Q: The target is a response regulator receiver domain protein from Cereibacter: MTQTASGAKTGLPRILVAENDLILAMTMVDELTASGFETVGPARTEAEALRLIAHQTVDAALLDLRLDDGTCFALARTLGTRGIPFAFVTGESADAIPEQFQQIDVLQKPVTAVLLATLLDKLLQG

The starting antibody Fv, numbered sequentially along each chain, is: VH: QITLKESGPTLVKPTQTLTLTCTVSGFSLASSSIHWIRQPPGKALEWLGVIRLNGRKKYNAAFMSRLTITKDNSKNQVVLTMNNMDPVDTATYYCARYATVADANFYWGQGTLVTVSS VL: DIQMTQSPSSLSASVGDRVTITCKASQDIYFFLAWYQQKPGKAPKLLIYDTTFLQTGVPDRFSGSGYGTDFTFTISSLQPEDIATYFCQQAYKSPKTFGQGTKLEIK

Modelled complex:
Amino acid sequence: MTQTASGAKTGLPRILVAENDLILAMTMVDELTASGFETVGPARTEAEALRLIAHQTVDAALLDLRLDDGTCFALARTLGTRGIPFAFVTGESADAIPEQFQQIDVLQKPVTAVLLATLLDKLLQG
Amino acid sequence: QITLKESGPTLVKPTQTLTLTCTVSGFSLASSSIHWIRQPPGKALEWLGVIRLNGRKKYNAAFMSRLTITKDNSKNQVVLTMNNMDPVDTATYYCARYATVADANFYWGQGTLVTVSS
Amino acid sequence: DIQMTQSPSSLSASVGDRVTITCKASQDIYFFLAWYQQKPGKAPKLLIYDTTFLQTGVPDRFSGSGYGTDFTFTISSLQPEDIATYFCQQAYKSPKTFGQGTKLEIK
Repeated sequence: MTQTASGAKTGLPRILVAENDLILAMTMVDELTASGFETVGPARTEAEALRLIAHQTVDAALLDLRLDDGTCFALARTLGTRGIPFAFVTGESADAIPEQFQQIDVLQKPVTAVLLATLLDKLLQG
Repeated sequence: QITLKESGPTLVKPTQTLTLTCTVSGFSLASSSIHWIRQPPGKALEWLGVIRLNGRKKYNAAFMSRLTITKDNSKNQVVLTMNNMDPVDTATYYCARYATVADANFYWGQGTLVTVSS
Repeated sequence: DIQMTQSPSSLSASVGDRVTITCKASQDIYFFLAWYQQKPGKAPKLLIYDTTFLQTGVPDRFSGSGYGTDFTFTISSLQPEDIATYFCQQAYKSPKTFGQGTKLEIK
């Protein structure tokens, strides 16, 4: 990664992964790392993800709709309040997305490295 | 600030088509969904439908055969068309913007009373 | 569709009283519930969104609580200007659905 003259941080973008399937989560971490991102987590619960964003810098997030302790909806609201861009990565239908989040990008499982990188490039643009 | 205002006829004869326009200000229709809701006199509010930021629509099943919602993002306008009006359709009609990720507030228009009678 | 059942349908109380209205959803709506005040001839006025958050300019005598299917709206000390009909609404999914309302009167 090249540094900018504007005084921006030199680190890679830090991506929260909230996903309860361990194999998928580690696959995503590997693909994100290969694509030039750092990862936060992966978190298997909403409670853990909320703790992580309270203590670490997160530049964007990828959220499964279901985590081991319920949904990601309070996490999604917190990310929105903090201006952290995020997207859903889910195997569920669009009908599971609350009205408040209908403008949020959704990546349907199964995911590929190209789809993840493309989505994150879009999220980090703003 | 954010405003929504309904405009159109206040009196419609049975069988006629109602067309109402919601004019918005202070936000973009490209980034927000607009809902239509009505309230018959003395009765509960009834949700009619939504046109989403990307132009997708969803209608209440009870009205979907006679209801159309369209929008023009450049004019800041959302249009409700309801065919074959009947006296039971007499109500105050509202347009509204619900919470989004960027703004958790809800905004309602003042509403317009539409009376359907001979 | 998600049905919203509100109780009581009417309520009479004195100035200064604590007023409680309840709302039950037919299925899980998580925290996506709003409370409205409506006076005759006027549009509904949003008081509370996402169960607990006050809309800008709303006095803090209004409050909300709950999660999932059971929700409560409270006026801690009733004022004369609080005479109105109050509605809950689920904001989780379309079609949006509303409680039938609670008419609040002063004794």

Where do they meet?

A: The site spans the target's helical Phe73 and Arg77, strand residue Phe86, and the stretch from Asp95 to Ile104. All structures and binding effects here are computed predictions, not laboratory measurements.

Q: What does heavy R52Y/A99P/A104R do?

A: Heavy Arg52 salt-bridges target Glu99 and touches Gln102, heavy Ala99 grazes target Gln100, and heavy Ala104 has no steady partner. The result is a predicted loss. Heavy Tyr52 hydrogen-bonds to target Glu99, while heavy Arg104 reaches target Gln100 but lies against Arg77. Charge repulsion may contribute, though the changes are not separated.

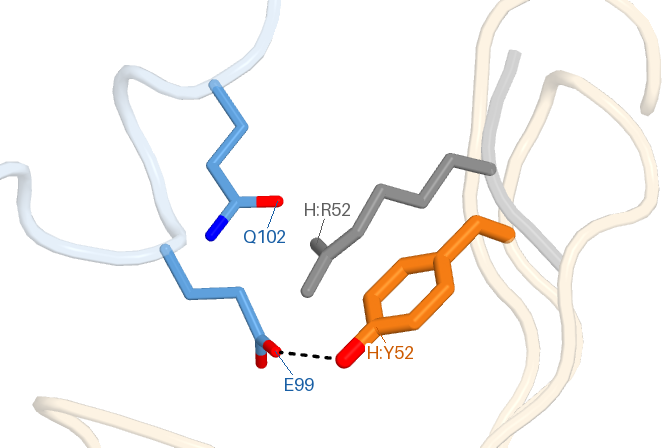
Heavy R52Y is shown with the old side chain gray, the new one orange, and target Glu99 and Gln102 blue. In every panel, a dashed line is a polar contact in that particular model; the text counts only contacts that most of the models share.

Q: And heavy A104R alone?

A: Replacing this uninvolved CDR-H3 alanine gives a large predicted loss. The arginine hydrogen-bonds to target Gln100, but heavy Val101 leaves target Phe86, suggesting that the added bulk disturbs the loop.

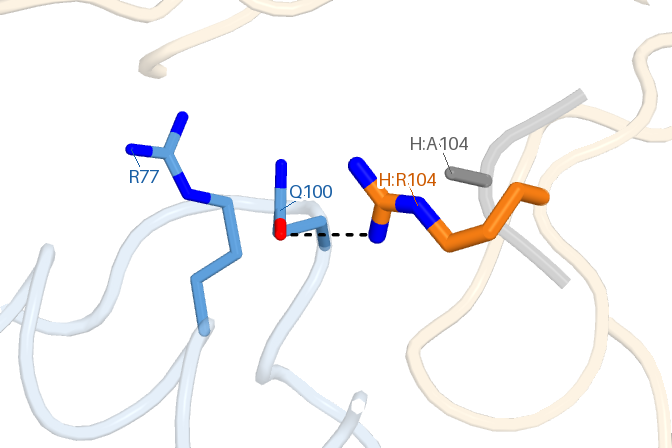
Heavy A104R appears with target Arg77 and Gln100.

Q: What about heavy L53I with light Y30N/Y92L?

A: Heavy Leu53 touches target Gln103. Light Tyr30 hydrogen-bonds to target Arg66 and rests on Thr71 and Phe73, while light Tyr92 meets target Pro98 and the Glu99 backbone. The design is far inferior by the score. No reliable pose emerges, so contacts cannot assign blame.

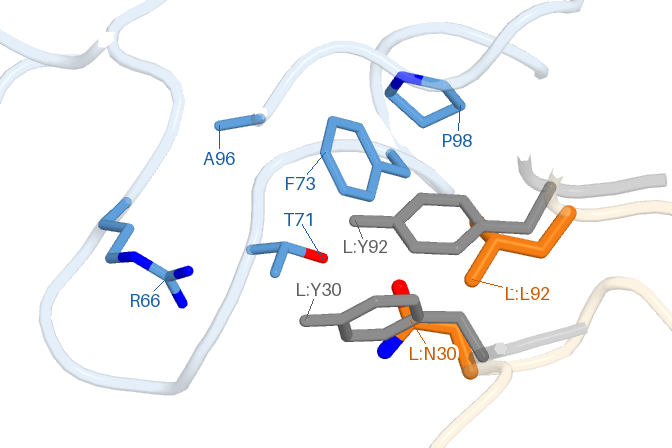
Light Y30N/Y92L appears with target Arg66, Thr71, Phe73 and Pro98.

Q: How does light Y30E fare?

A: Exchanging the tyrosine beside target Arg66, Thr71 and Phe73 is predicted to be very harmful. Glutamate only hydrogen-bonds to target Thr71, and light Tyr92 loses its contacts, although heavy Arg52 gains a salt bridge to target Asp95. The ring against target Phe73 probably helps seat the light chain.

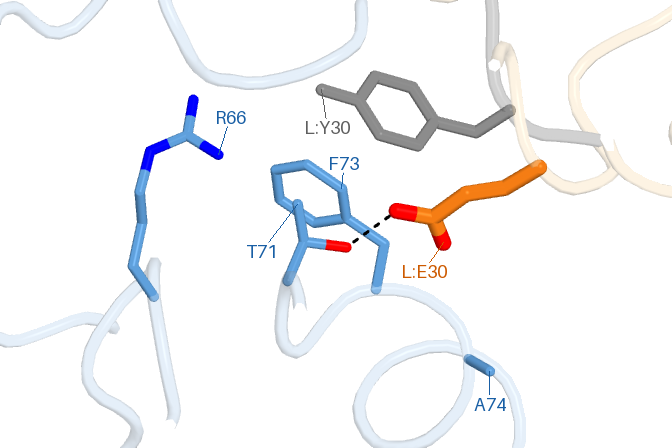
Light Y30E is drawn with target Arg66, Thr71 and Phe73.

Q: And heavy A99P/F106P with light K93S?

A: Heavy Ala99 grazes target Gln100, heavy Phe106 lacks a steady contact, and light Lys93 hydrogen-bonds to the backbone of target Asp95. A large predicted loss follows. Serine drops that bond, and heavy Val101 loses target Phe86. The prolines add no contacts and may distort CDR-H3.

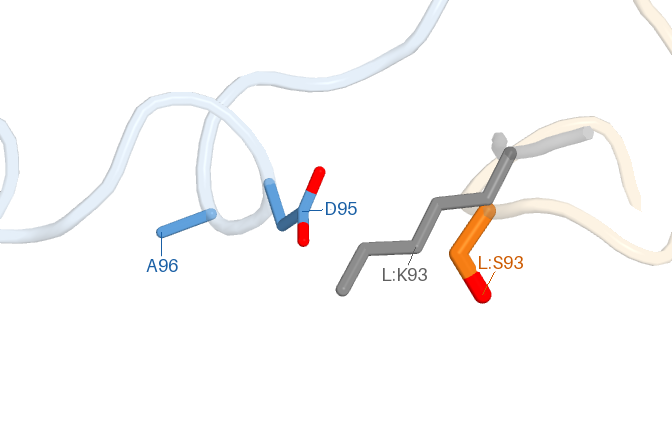
Light K93S appears with target Asp95 and Ala96.

Q: What comes of heavy I34V/N54D with light D50E?

A: Neither heavy residue steadily touches the target, while light Asp50 salt-bridges target Arg77 and hydrogen-bonds to Gln100. This is a predicted gain, and all three changes enter the incumbent. Light Glu50 keeps the salt bridge but drops the hydrogen bond. Heavy Ala99 settles against target Gln100, and light Tyr92 bonds to the backbone of target Ala96. The longer acid may allow better seating, but no change is isolated.

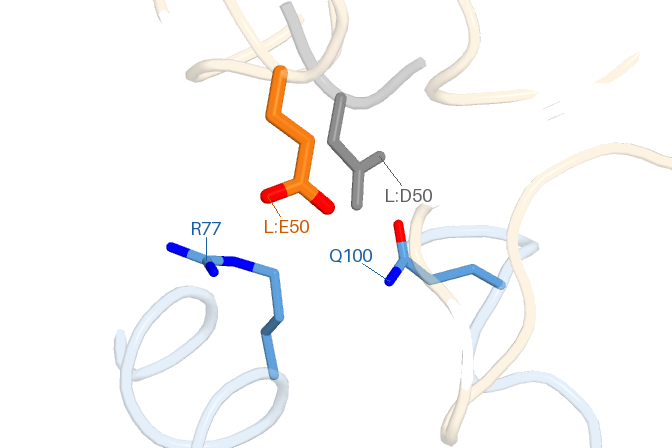
Light D50E is drawn with target Arg77 and Gln100.

Q: What about heavy A99V?

A: The alanine now lies against target Gln100. Valine is far inferior by the score. It only brushes that glutamine, and light Tyr92 and Lys93 lose their bonds to the target backbone, as though branching shifts the fit.

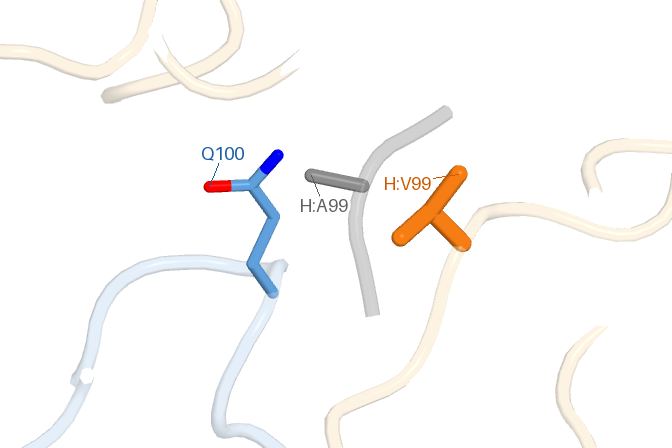
Heavy A99V appears with target Gln100.

Q: And light F32N?

A: This CDR-L1 phenylalanine contacts target Phe73, Pro98 and Gln100. The predicted loss is large. The resulting pose is uncertain, but a small polar amide presumably cannot replace a ring against phenylalanine and proline.

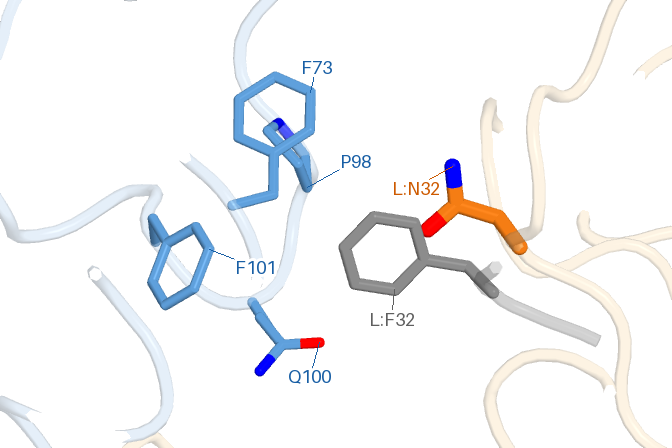
Light F32N is laid onto the earlier pose beside target Phe73, Pro98, Gln100 and Phe101.

Q: How does heavy V101S/A102L with light K93Y compare?

A: Heavy Val101 nestles against target Phe86, Phe101 and Ile104, heavy Ala102 skims target Gly80 and Thr81, and light Lys93 bonds to target Asp95. The combination is predicted to be very harmful. Without a dependable pose, lost hydrophobic packing is only a guess.

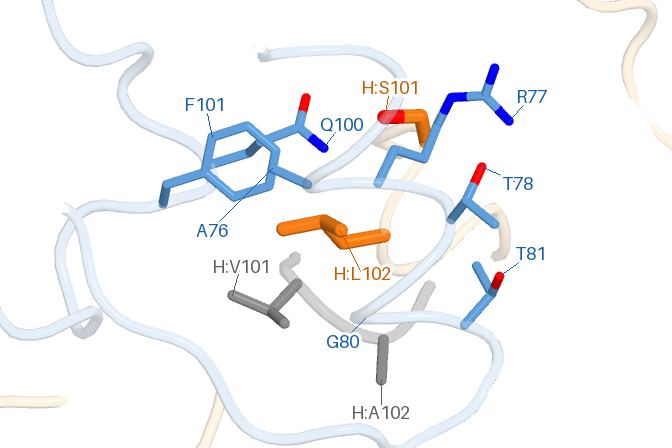
Heavy V101S/A102L is overlaid on the earlier pose near target Gly80, Thr81 and Phe101.

Q: And heavy S31Q/T100S/V101S?

A: Heavy Ser31 and Thr100 graze target Gln103 and Gln100 respectively, and heavy Val101 occupies its hydrophobic patch. The design is far inferior to the incumbent by the score. Heavy Ser101 hydrogen-bonds to target Gln103 and the Gln100 backbone but loses Phe86, and light Lys96 loses its salt bridge to target Glu99. The new polar bonds apparently do not compensate.

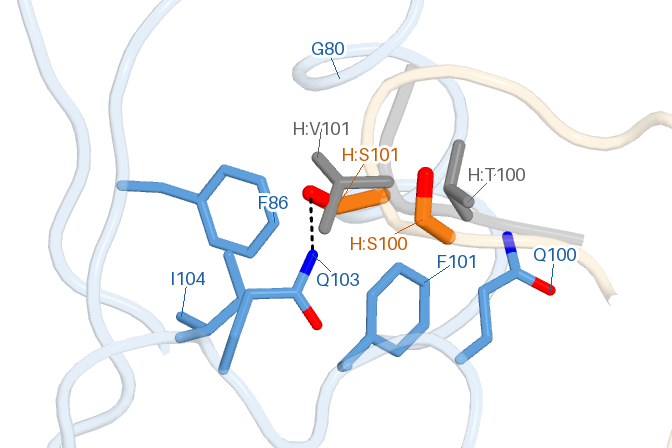
Heavy T100S/V101S appears with target Phe86, Gln100, Phe101, Gln103 and Ile104.

Q: What does light S94A do?

A: This CDR-L3 serine hydrogen-bonds to target Glu99. Removing its hydroxyl brings a predicted loss. Alanine hardly reaches the glutamate, and the salt bridge from light Lys96 also disappears, so the serine may hold the acid in position.

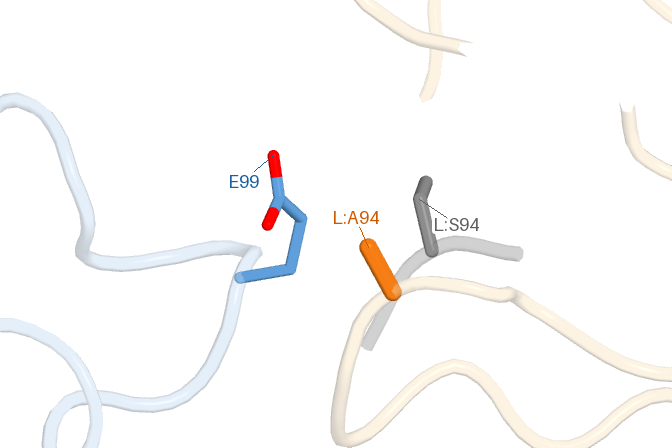
Light S94A is drawn with target Glu99.

Q: What about heavy V101T with light Y30T/F31W?

A: Heavy Val101 meets target Phe86, Phe101 and Ile104, while light Tyr30 and Phe31 together cover target Thr71, Phe73 and Ala74. There is a large predicted loss. No trustworthy pose explains it, though altering both patches may be too disruptive.

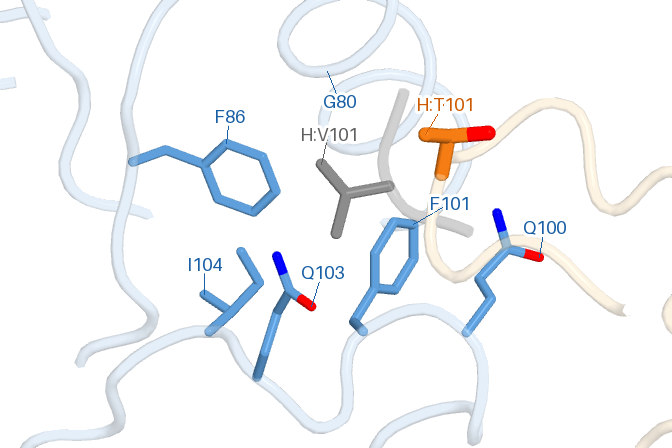
Heavy V101T is placed on the earlier pose near target Phe86, Phe101 and Ile104.

Q: And light Y92L alone?

A: The tyrosine rests on target Pro98 and bonds to the backbones of Ala96 and Glu99. Leucine is predicted to be harmless but no better, so the incumbent stays. It keeps the target Pro98 and Glu99 contacts, suggesting that the ring is dispensable, though the Ala96 bond goes and light Lys93 releases target Asp95.

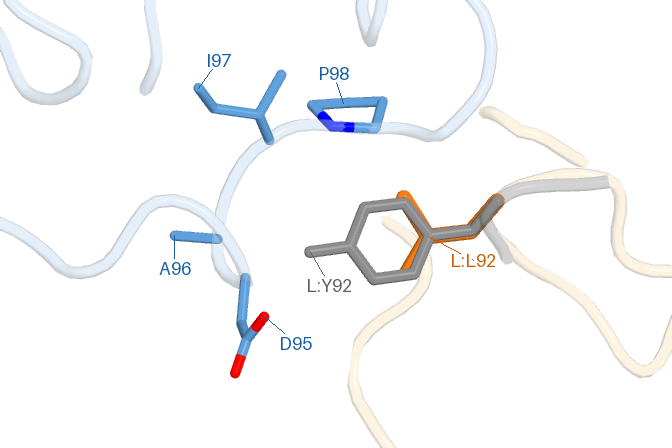
Light Y92L appears with target Asp95, Ala96 and Pro98.

Q: How does heavy R52Y fare alone?

A: In the incumbent, this CDR-H2 arginine salt-bridges target Glu99. Tyrosine is predicted to be helpful and is kept. It hydrogen-bonds to target Glu99 and lies against both that residue and Gln102, while light Tyr92 gains packing with target Ala96. The ring probably adds surface contact while preserving a polar bond. The earlier loss with this change may therefore reflect its companions, although the background also differs.

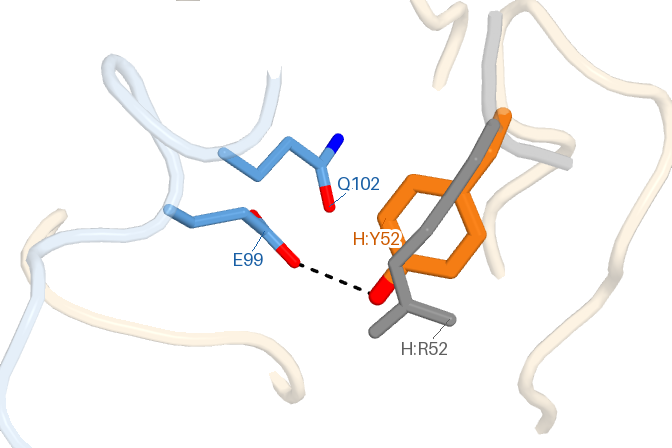
Heavy R52Y is drawn with target Glu99 and Gln102.

Q: Which design is best overall?

A: Heavy I34V/R52Y/N54D with light D50E is far superior to the start by the score, with a confidently predicted interface: VH: QITLKESGPTLVKPTQTLTLTCTVSGFSLASSSVHWIRQPPGKALEWLGVIYLDGRKKYNAAFMSRLTITKDNSKNQVVLTMNNMDPVDTATYYCARYATVADANFYWGQGTLVTVSS VL: DIQMTQSPSSLSASVGDRVTITCKASQDIYFFLAWYQQKPGKAPKLLIYETTFLQTGVPDRFSGSGYGTDFTFTISSLQPEDIATYFCQQAYKSPKTFGQGTKLEIK

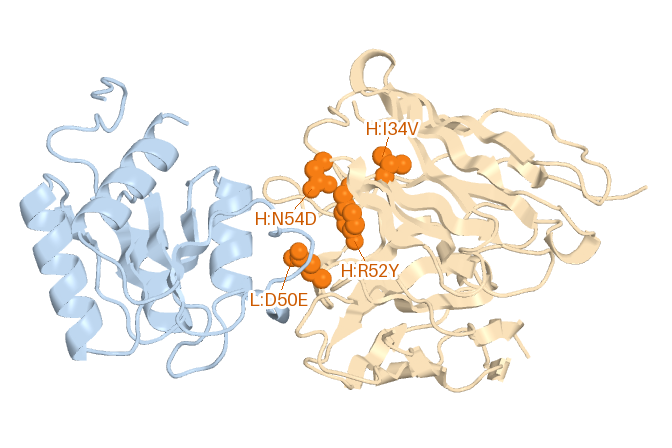
The final complex shows the target pale blue, the binder pale orange, and the changed side chains as orange spheres.

Q: What does this target want from a binder?

A: The predictions favor aromatic rings at light 30 and 32 around target Phe73, and probably a small hydrophobic residue at heavy 101 against target Phe86, Phe101 and Ile104. They favor surrounding target Glu99 with heavy Tyr52, light Ser94 and light Lys96. An acid at light 50 pairs with target Arg77, and light 92 accepts tyrosine or leucine over target Pro98. They disfavor valine at heavy 99, arginine at heavy 104, smaller polar replacements for the CDR-L1 rings, and removal of the hydroxyl at light 94.